The target is a DinB-like domain-containing protein from Actinomycetes.

Target sequence: MADMIVPDPVTRDILAAFENVRYQLFGRLEGLTDAEYHWEPVGDCIGIRPGDDGLFRVATLFPESSPEAPDPVTTIAWRIWHIGNLCLRGYVIYLFDDVPDYGDRDVWPGTAKEGIQALAEDWEHFISRIAALGDKRLLAPIGMGPGGWADETYLKLALHALKEVTHHGGEIGLLRDLYLREGV

Starting minibinder sequence: GRRKLERYDQAMLMTKLMVAMRKGEDLKEVIADFLGTDDPEEIEDWLEYMQNMTFDEFFELNR

A model of the two together, with the target as the first chain:
């Protein structure tokens, strides 16, 4: 009988890993100020900035590439946008059927409080869709996307998303530690 | 030829193309608008590159 099997153990463990990271990251974000959110530790730093309409957006970089140049430094606001909007929200938009109406995707909050809330919403939207898959669908091919993406599994997507929030979450925490230590 | 883009710009272009694919919109127009070009050879080179980008290649853009 199917009720003798452990239901969805892979999904369960993935969701637990995300919850552990969520707890750690949002704990590191507690009390984040707008000054911290927008802090540019170096010149030519990439962030989110207000346009003429007062709405905050991420600009394209378009520099001529050099294979020896280091990656640009970005603000905490930009990193939160990256994991929330570009990664988690993007994966919902690209690779799931039930997509919320997100409005103008180029706009991101200019305040720390609203940026953290937007990240929390993007997190919930992605996690709820992973949870709804269950192990059978999680371990199956996605079935959409270019470049052979359709043959990849939702498990691989979930593991990539976990890496993104963990990796960039650590960068966010370090940037905040540097801000608080340097007394800007 | 195809000019180089920073990896974050490539990721942004891919996200716009994925939305356009879902909506049935003109992918060449998205590329032209994003890059600020009307050169058909450049547009076609970018379209071919983006349509063949693997999952792992896209993930590397986001590192």
């Amino acid at each position: 009988m199917a009720d003798m099997i452990v239901p969805d153990p892979v999904t369960r463990d993935i969701l637990a890993a995300f919850e552990n990271v969520r707890y750690q990251l949002f704990g590191r974000l507690e009390g984040l100020t707008d000054a911290e959110y927008h802090w540019e530790p170096v010149g030519d730093c990439i962030g989110i900035r207000p346009g003429d309409d007062g709405l905050f957006r991420v600009a394209t970089l378009f520099p001529e590439s050099s294979p020896e140049a280091p990656d640009p430094v970005t603000t905490i606001a930009w990193r939160i946008w990256h994991i929330g909007n570009l990664c988690l929200r993007g994966y919902v938009i690209y690779l799931f059927d039930d997509v919320p109406d997100y409005g103008d995707r180029d706009v991101w909050p200019g305040t720390a409080k609203e940026g953290i809330q937007a990240l929390a919403e993007d997190w919930e939207h992605f996690i709820s869709r992973i949870a709804a898959l269950g192990d059978k669908r999680l371990l199956a091919p996605i079935g959409m996307g270019p470049g052979g993406w359709a043959d990849e599994t939702y498990l691989k997507l979930a593991l990539h998303a976990l890496k993104e929030v963990t990796h960039h979450g650590g960068e966010i925490g370090l940037l905040r530690d540097l801000y608080l230590r340097e007394g800007v | 030829g195809r000019r180089k883009l920073e990896r974050y710009d490539q990721a942004m272009l891919m996200t716009k193309l994925m939305v356009a694919m879902r909506k049935g919109e003109d992918l060449k127009e998205v590329i032209a608008d994003f890059l600020g070009t009307d050169d058909p050879e450049e547009i076609e080179d970018w379209l071919e590159y983006m349509q063949n980008m693997t999952f792992d290649e896209f993930f590397e853009l986001n590192r």

All structures and binding effects described here are predicted by computation, and none has been measured.

## Step 1: R63I

Replacing the binder's last residue, R63I, is predicted to diminish binding. Arginine forms a salt bridge with the target's D71, while uncharged isoleucine only grazes target H168. Binder L5 and F34 also lose their packing against target F62. The starting design remains the running best.

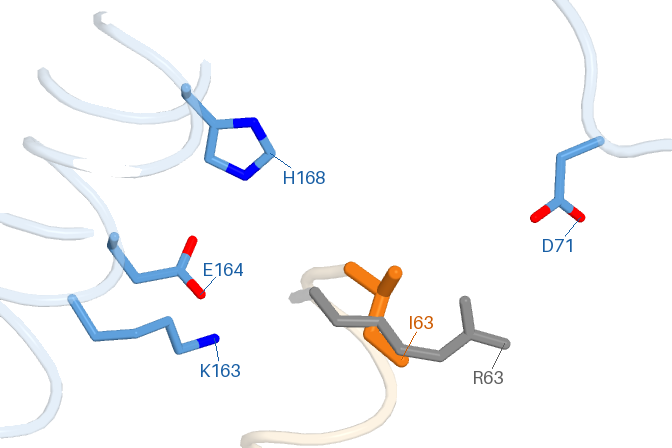
R63I near target D71, K163, E164 and H168, with the old side chain in gray, the new one in orange and target residues in blue. Throughout, dashed lines are the polar contacts of just the one model drawn; some don't hold up in repeat predictions, and the text doesn't count them.

## Step 2: L35I

With L35I in the binder's second helix, predicted affinity is essentially unchanged. Leucine only brushes target F62, and isoleucine has no lasting contact with the target, so there seems to be little at stake. L35 stays.

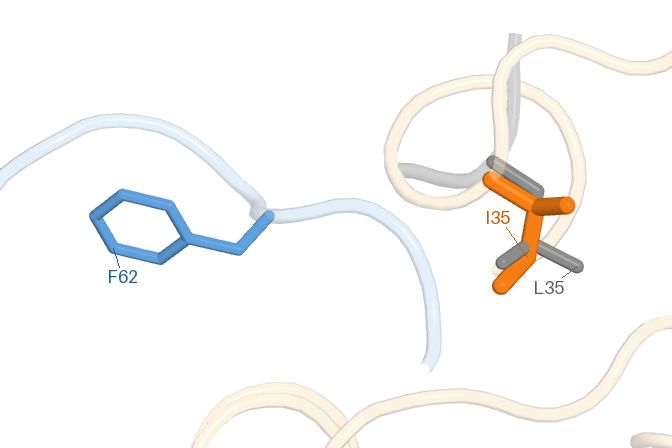
L35I beside target F62.

## Step 3: D56L

D56L, in the fourth helix, makes a much poorer predicted binder. Aspartate pairs with the positive charge of target K156, whereas leucine finds no steady partner. Packing shifts elsewhere too, with binder Y8 leaving target H82. The lost salt bridge is the likeliest cause, and D56 is kept.

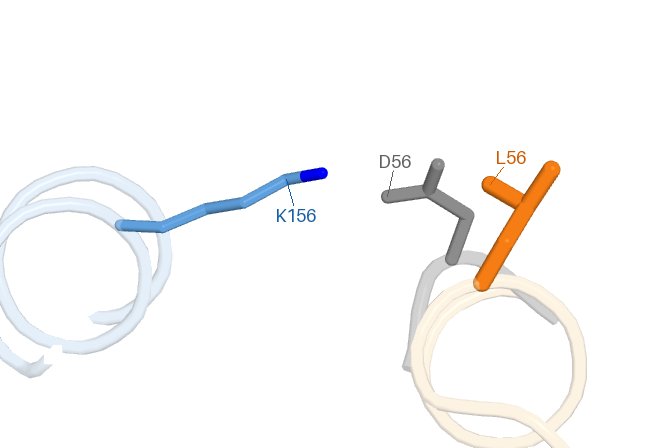
D56L beside target K156.

## Step 4: M53Q

Predicted binding is far weaker after M53Q, in the loop before the fourth helix. M53 hydrogen bonds to target W149 through its backbone, which glutamine could also do, yet the variant cannot be placed on the target with confidence. The contacts do not explain this, though methionine may help hold the loop in shape. M53 stays.

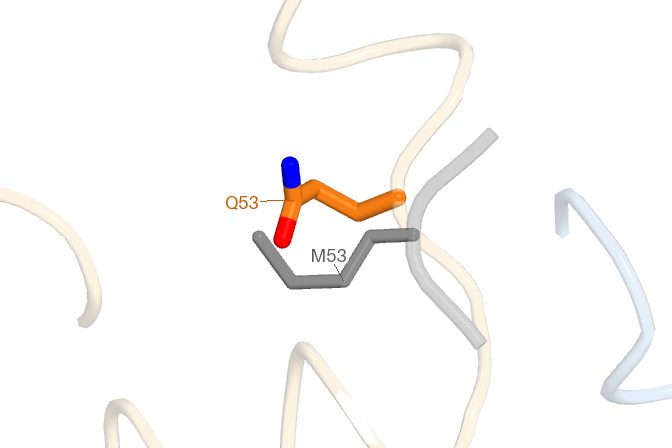
M53Q, with no target residue close enough to be drawn.

## Step 5: R63K

R63K lowers predicted affinity. Lysine keeps the positive charge but not the salt bridge to target D71, and it merely skims target H82, K163, E164 and H168. Charge alone appears insufficient, perhaps because the bridge needs arginine's reach and broad, flat tip. The replacement is dropped.

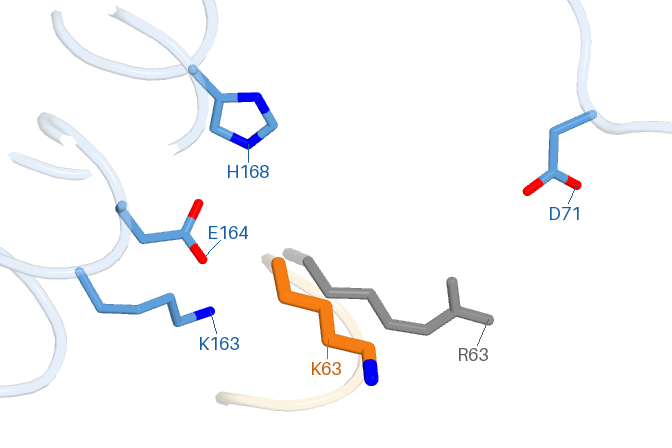
R63K with target D71, K163, E164 and H168.

## Step 6: R63N

The R63N variant is a poorer predicted binder than the running best. Asparagine hydrogen bonds to target K163, but binder M18 and M21 lose their packing on target W149 and P146, respectively. Isoleucine, lysine and asparagine all give up the D71 salt bridge, which suggests a shared cause. R63 is retained.

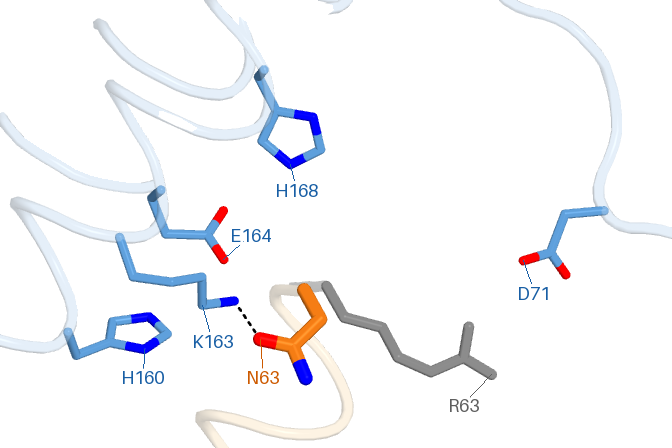
R63N among target D71, H160, K163, E164 and H168.

## Step 7: E6F

E6F, in the loop before the first helix, is predicted to boost binding. Glutamate packs on target L61 but puts its negative charge close to that of target D71. Phenylalanine instead lies against target I46, F62, D71 and P72. It probably helps both by removing repulsion and by covering a largely nonpolar patch. This design becomes the running best.

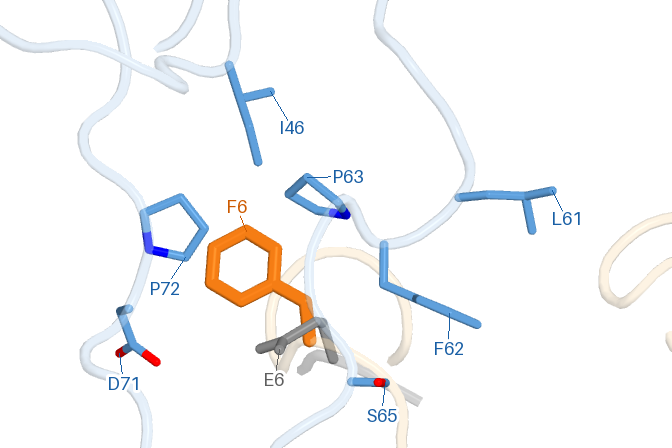
E6F with target I46, L61, F62, D71 and P72.

## Step 8: F6Y

F6Y leaves predicted binding about where it is. Tyrosine keeps the packing on target F62, D71 and P72, loses I46, and shows no hydrogen bond from its added hydroxyl. Either aromatic ring seems to serve, and F6 is carried forward.

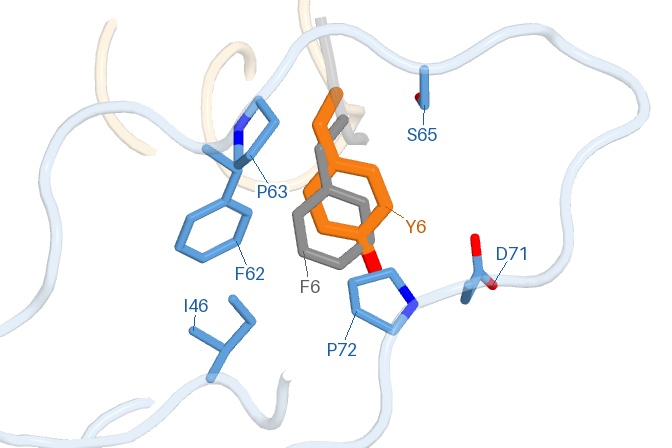
F6Y with target I46, F62, D71 and P72.

## Step 9: T15I

Predicted affinity is higher with T15I, in the first helix. Threonine packs on target L86 and Y94, and isoleucine keeps only L86, while binder R22 gains packing on target F96 and M144. Trading a hydroxyl for hydrocarbon plausibly suits this nonpolar surface, although the shift at R22 may also contribute. T15I joins the running best.

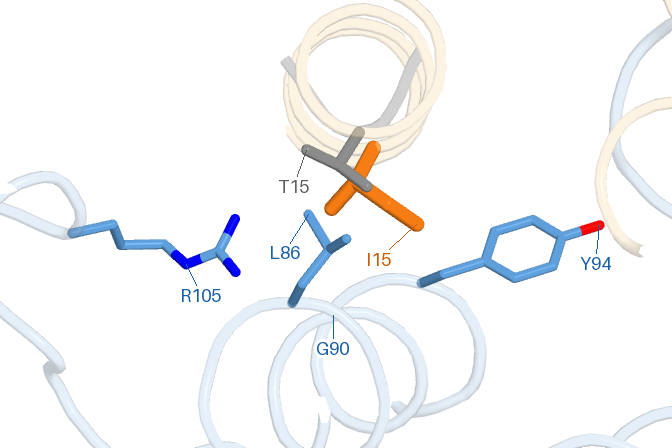
T15I near target L86, G90, Y94 and R105.

## Step 10: N62L

N62L, at the end of the fourth helix, gives weaker predicted binding. Asparagine hydrogen bonds to target H82, packs on H82 and E164, and reaches H168 with a backbone hydrogen bond. Leucine bonds to both histidines through its backbone and packs on target H82, L86 and H160.

Elsewhere, binder M12, M14 and M21 lose contact with target L86, W149 and P146, respectively, although binder R22 and F55 gain contacts. The losses may outweigh the gains in this setting. The running best keeps N62.

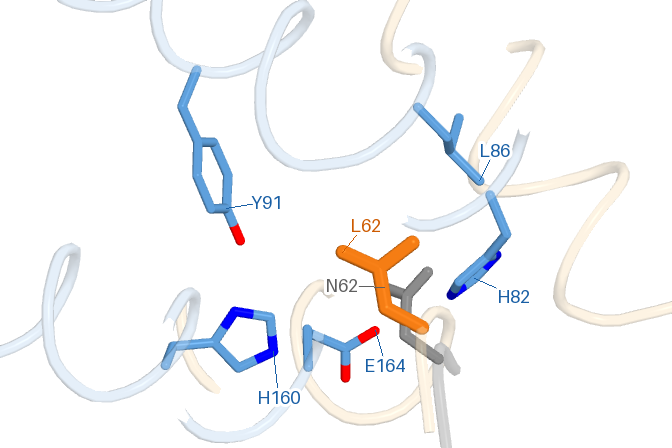
N62L with target H82, L86, Y91, H160 and E164.

## Step 11: M14F, F55M and N62L

Together, M14F, F55M and N62L make a better predicted binder. In the first helix, M14 packs on target W149, and F14 adds target Y94, setting its ring against aromatic neighbors. In the fourth helix, M55 keeps F55's contacts with target W149, E152 and K156 but gives up L157 and H160. L62 again bonds to target H82 and H168 through its backbone, and now packs on H82, L86, C87, H160 and E164.

Since N62L alone lowers predicted affinity, its companions either outweigh that cost or change how the leucine fits. No single replacement can take the credit, and all three enter the running best.

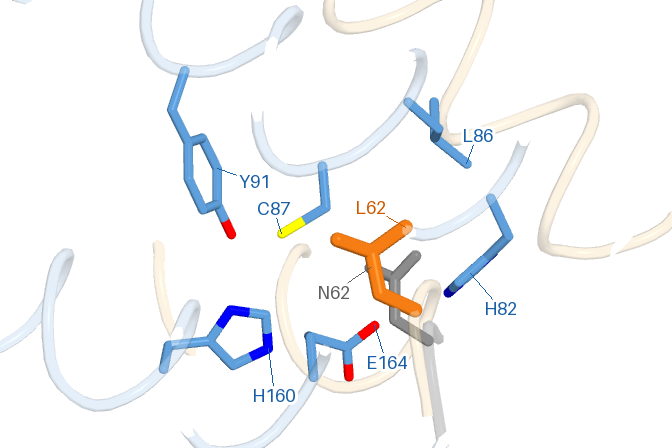
N62L, one of this step's replacements, with target H82, L86, C87, H160 and E164.

## Step 12: Q51M

Q51M, in the third helix, has no clear effect on predicted affinity. Both residues make a backbone-to-backbone hydrogen bond with target G147, a link that needs no particular side chain. Methionine adds packing on target P146, apparently to little benefit. Q51 stays.

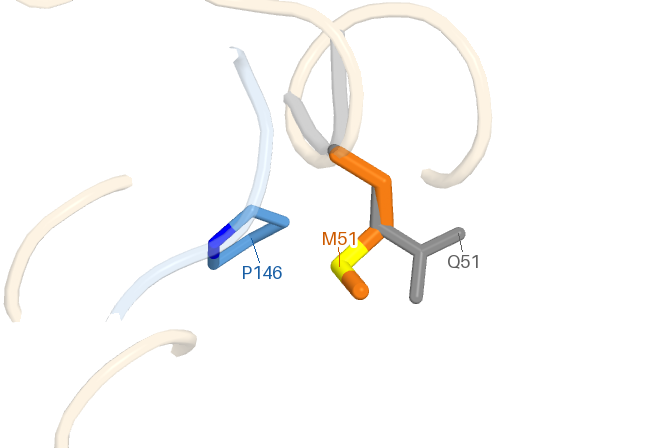
Q51M beside target P146.

## Step 13: V19A

Predicted binding holds roughly steady with V19A, in the first helix. Valine packs on target I93 and Y94, while the smaller alanine makes only glancing contact with target I93 and R105. Valine's packing therefore seems dispensable, a reminder that a visible contact need not contribute much. The running best keeps V19.

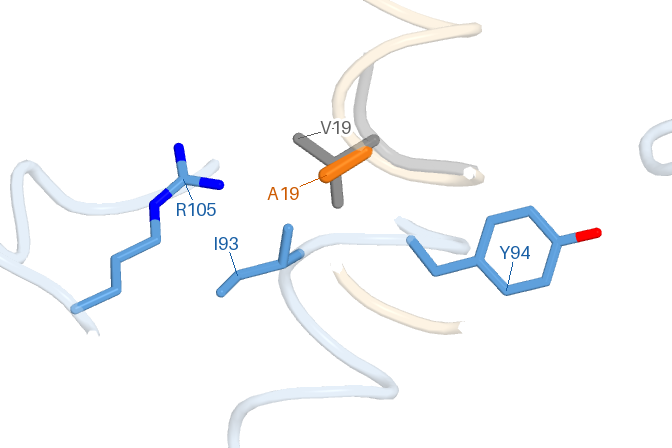
V19A near target I93, Y94 and R105.

## Step 14: F6L, M18I and L62I

The combination of F6L, M18I and L62I is predicted to diminish binding sharply. F6 packs on target I46 and P72, whereas L6 leaves I46 and rests on L61, S65 and P72. In the first helix, I18 keeps methionine's contacts with target Y94 and P146. I62 loses leucine's packing on target H82 and C87, along with the backbone hydrogen bond to H168. Binder Y8 also comes away from target H82.

All three replacements are nonpolar, so shape is the likely issue: a ring is removed, and isoleucine branches close to the backbone, where it may fit a helix less easily. Their separate effects are unknown, and none is kept.

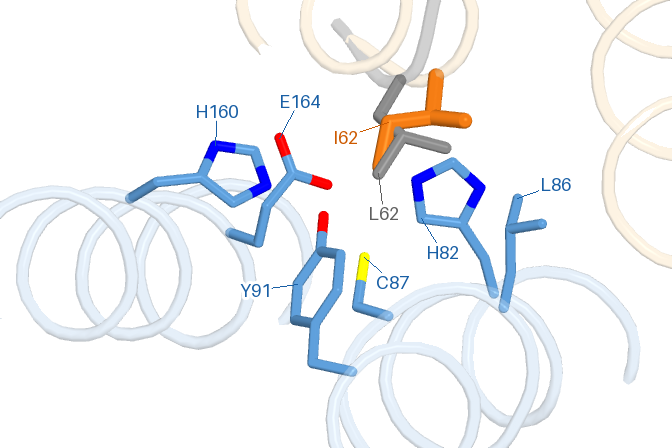
L62I, one of this step's replacements, with target H82, L86, C87, H160 and E164.

## Step 15: F34P

With F34P in the second helix, predicted affinity is about the same. Phenylalanine packs on target L61, which proline hardly reaches. Binder K16 loses its salt bridge to target D106, while binder Y8 gains a hydrogen bond to target R79 and M12 gains packing on target L86. These changes may offset one another, though proline often disrupts helices. F34 stays.

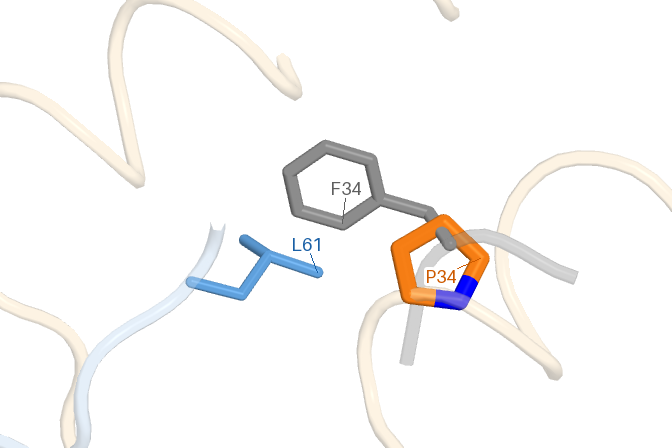
F34P beside target L61.

## Step 16: R22H

R22H, in the first helix, is predicted to diminish binding. Arginine hydrogen bonds to the backbone of target Y94 and F96, packs on Y94 and M144, and forms a salt bridge with D97. Histidine, shorter and mostly uncharged, makes only faint contact with this region. Binder F14 and V19 also lose their packing on target Y94. Arginine's length and charge both seem useful, so R22 is kept.

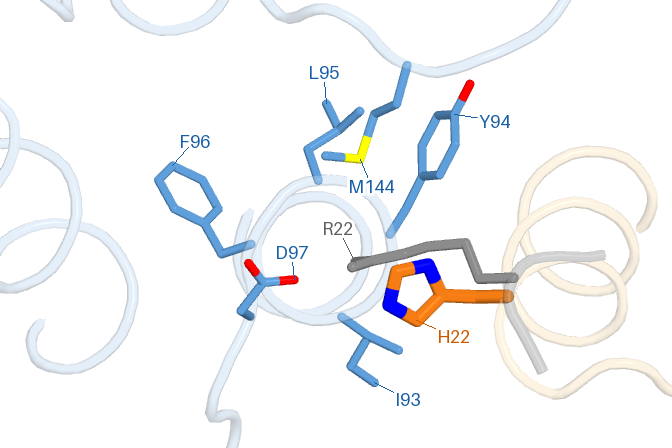
R22H with target I93, Y94, F96, D97 and M144.

## The final design and what the target favors

The best design overall comes from step 11 and carries E6F, M14F, T15I, F55M and N62L. Its predicted binding is far stronger than that of the starting design, and its interface is modelled with confidence.

Final sequence: GRRKLFRYDQAMLFIKLMVAMRKGEDLKEVIADFLGTDDPEEIEDWLEYMQNMTMDEFFELLR

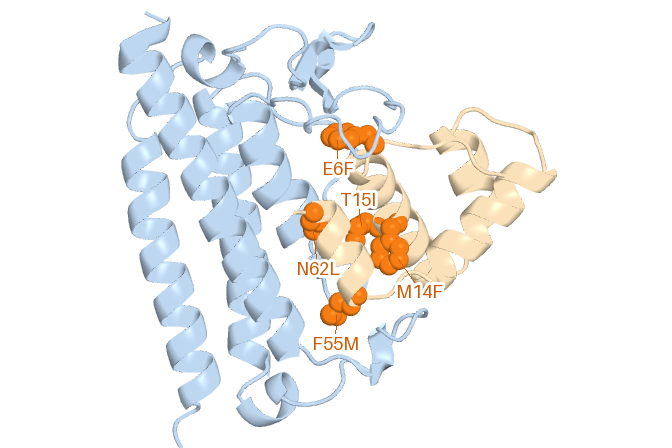
The whole final complex, with the target in pale blue, the binder in pale orange and side chains that differ from the start as orange spheres.

The predictions favor nonpolar packing along the binder's first and fourth helices, supported by well-placed charges. Position 6 prefers an aromatic ring near target I46 and P72, and position 15 does better with isoleucine than threonine near target L86, G90 and I93. F14, M55 and L62 are favored as a set, with the first two against target W149 and the leucine near H82 and H160. Binder Y8, M12, M18, F58 and F59 also pack at the interface, but are not tested individually.

Among the charges, the predictions favor arginine at 22, facing target D97 and the neighboring backbone, and aspartate at 56, facing target K156. Arginine is also preferred at 63, although its early salt bridge to target D71 is not among the final contacts, where binder R7 still pairs with D71. Methionine is worth keeping at 53. Positions 19, 34, 35 and 51 tolerate the replacements tried without a predicted gain.

The predictions argue against placing a negative charge beside target D71, removing the partners of target D97 or K156, introducing L62 without its companions, and assuming that nonpolar side chains of different shapes are interchangeable.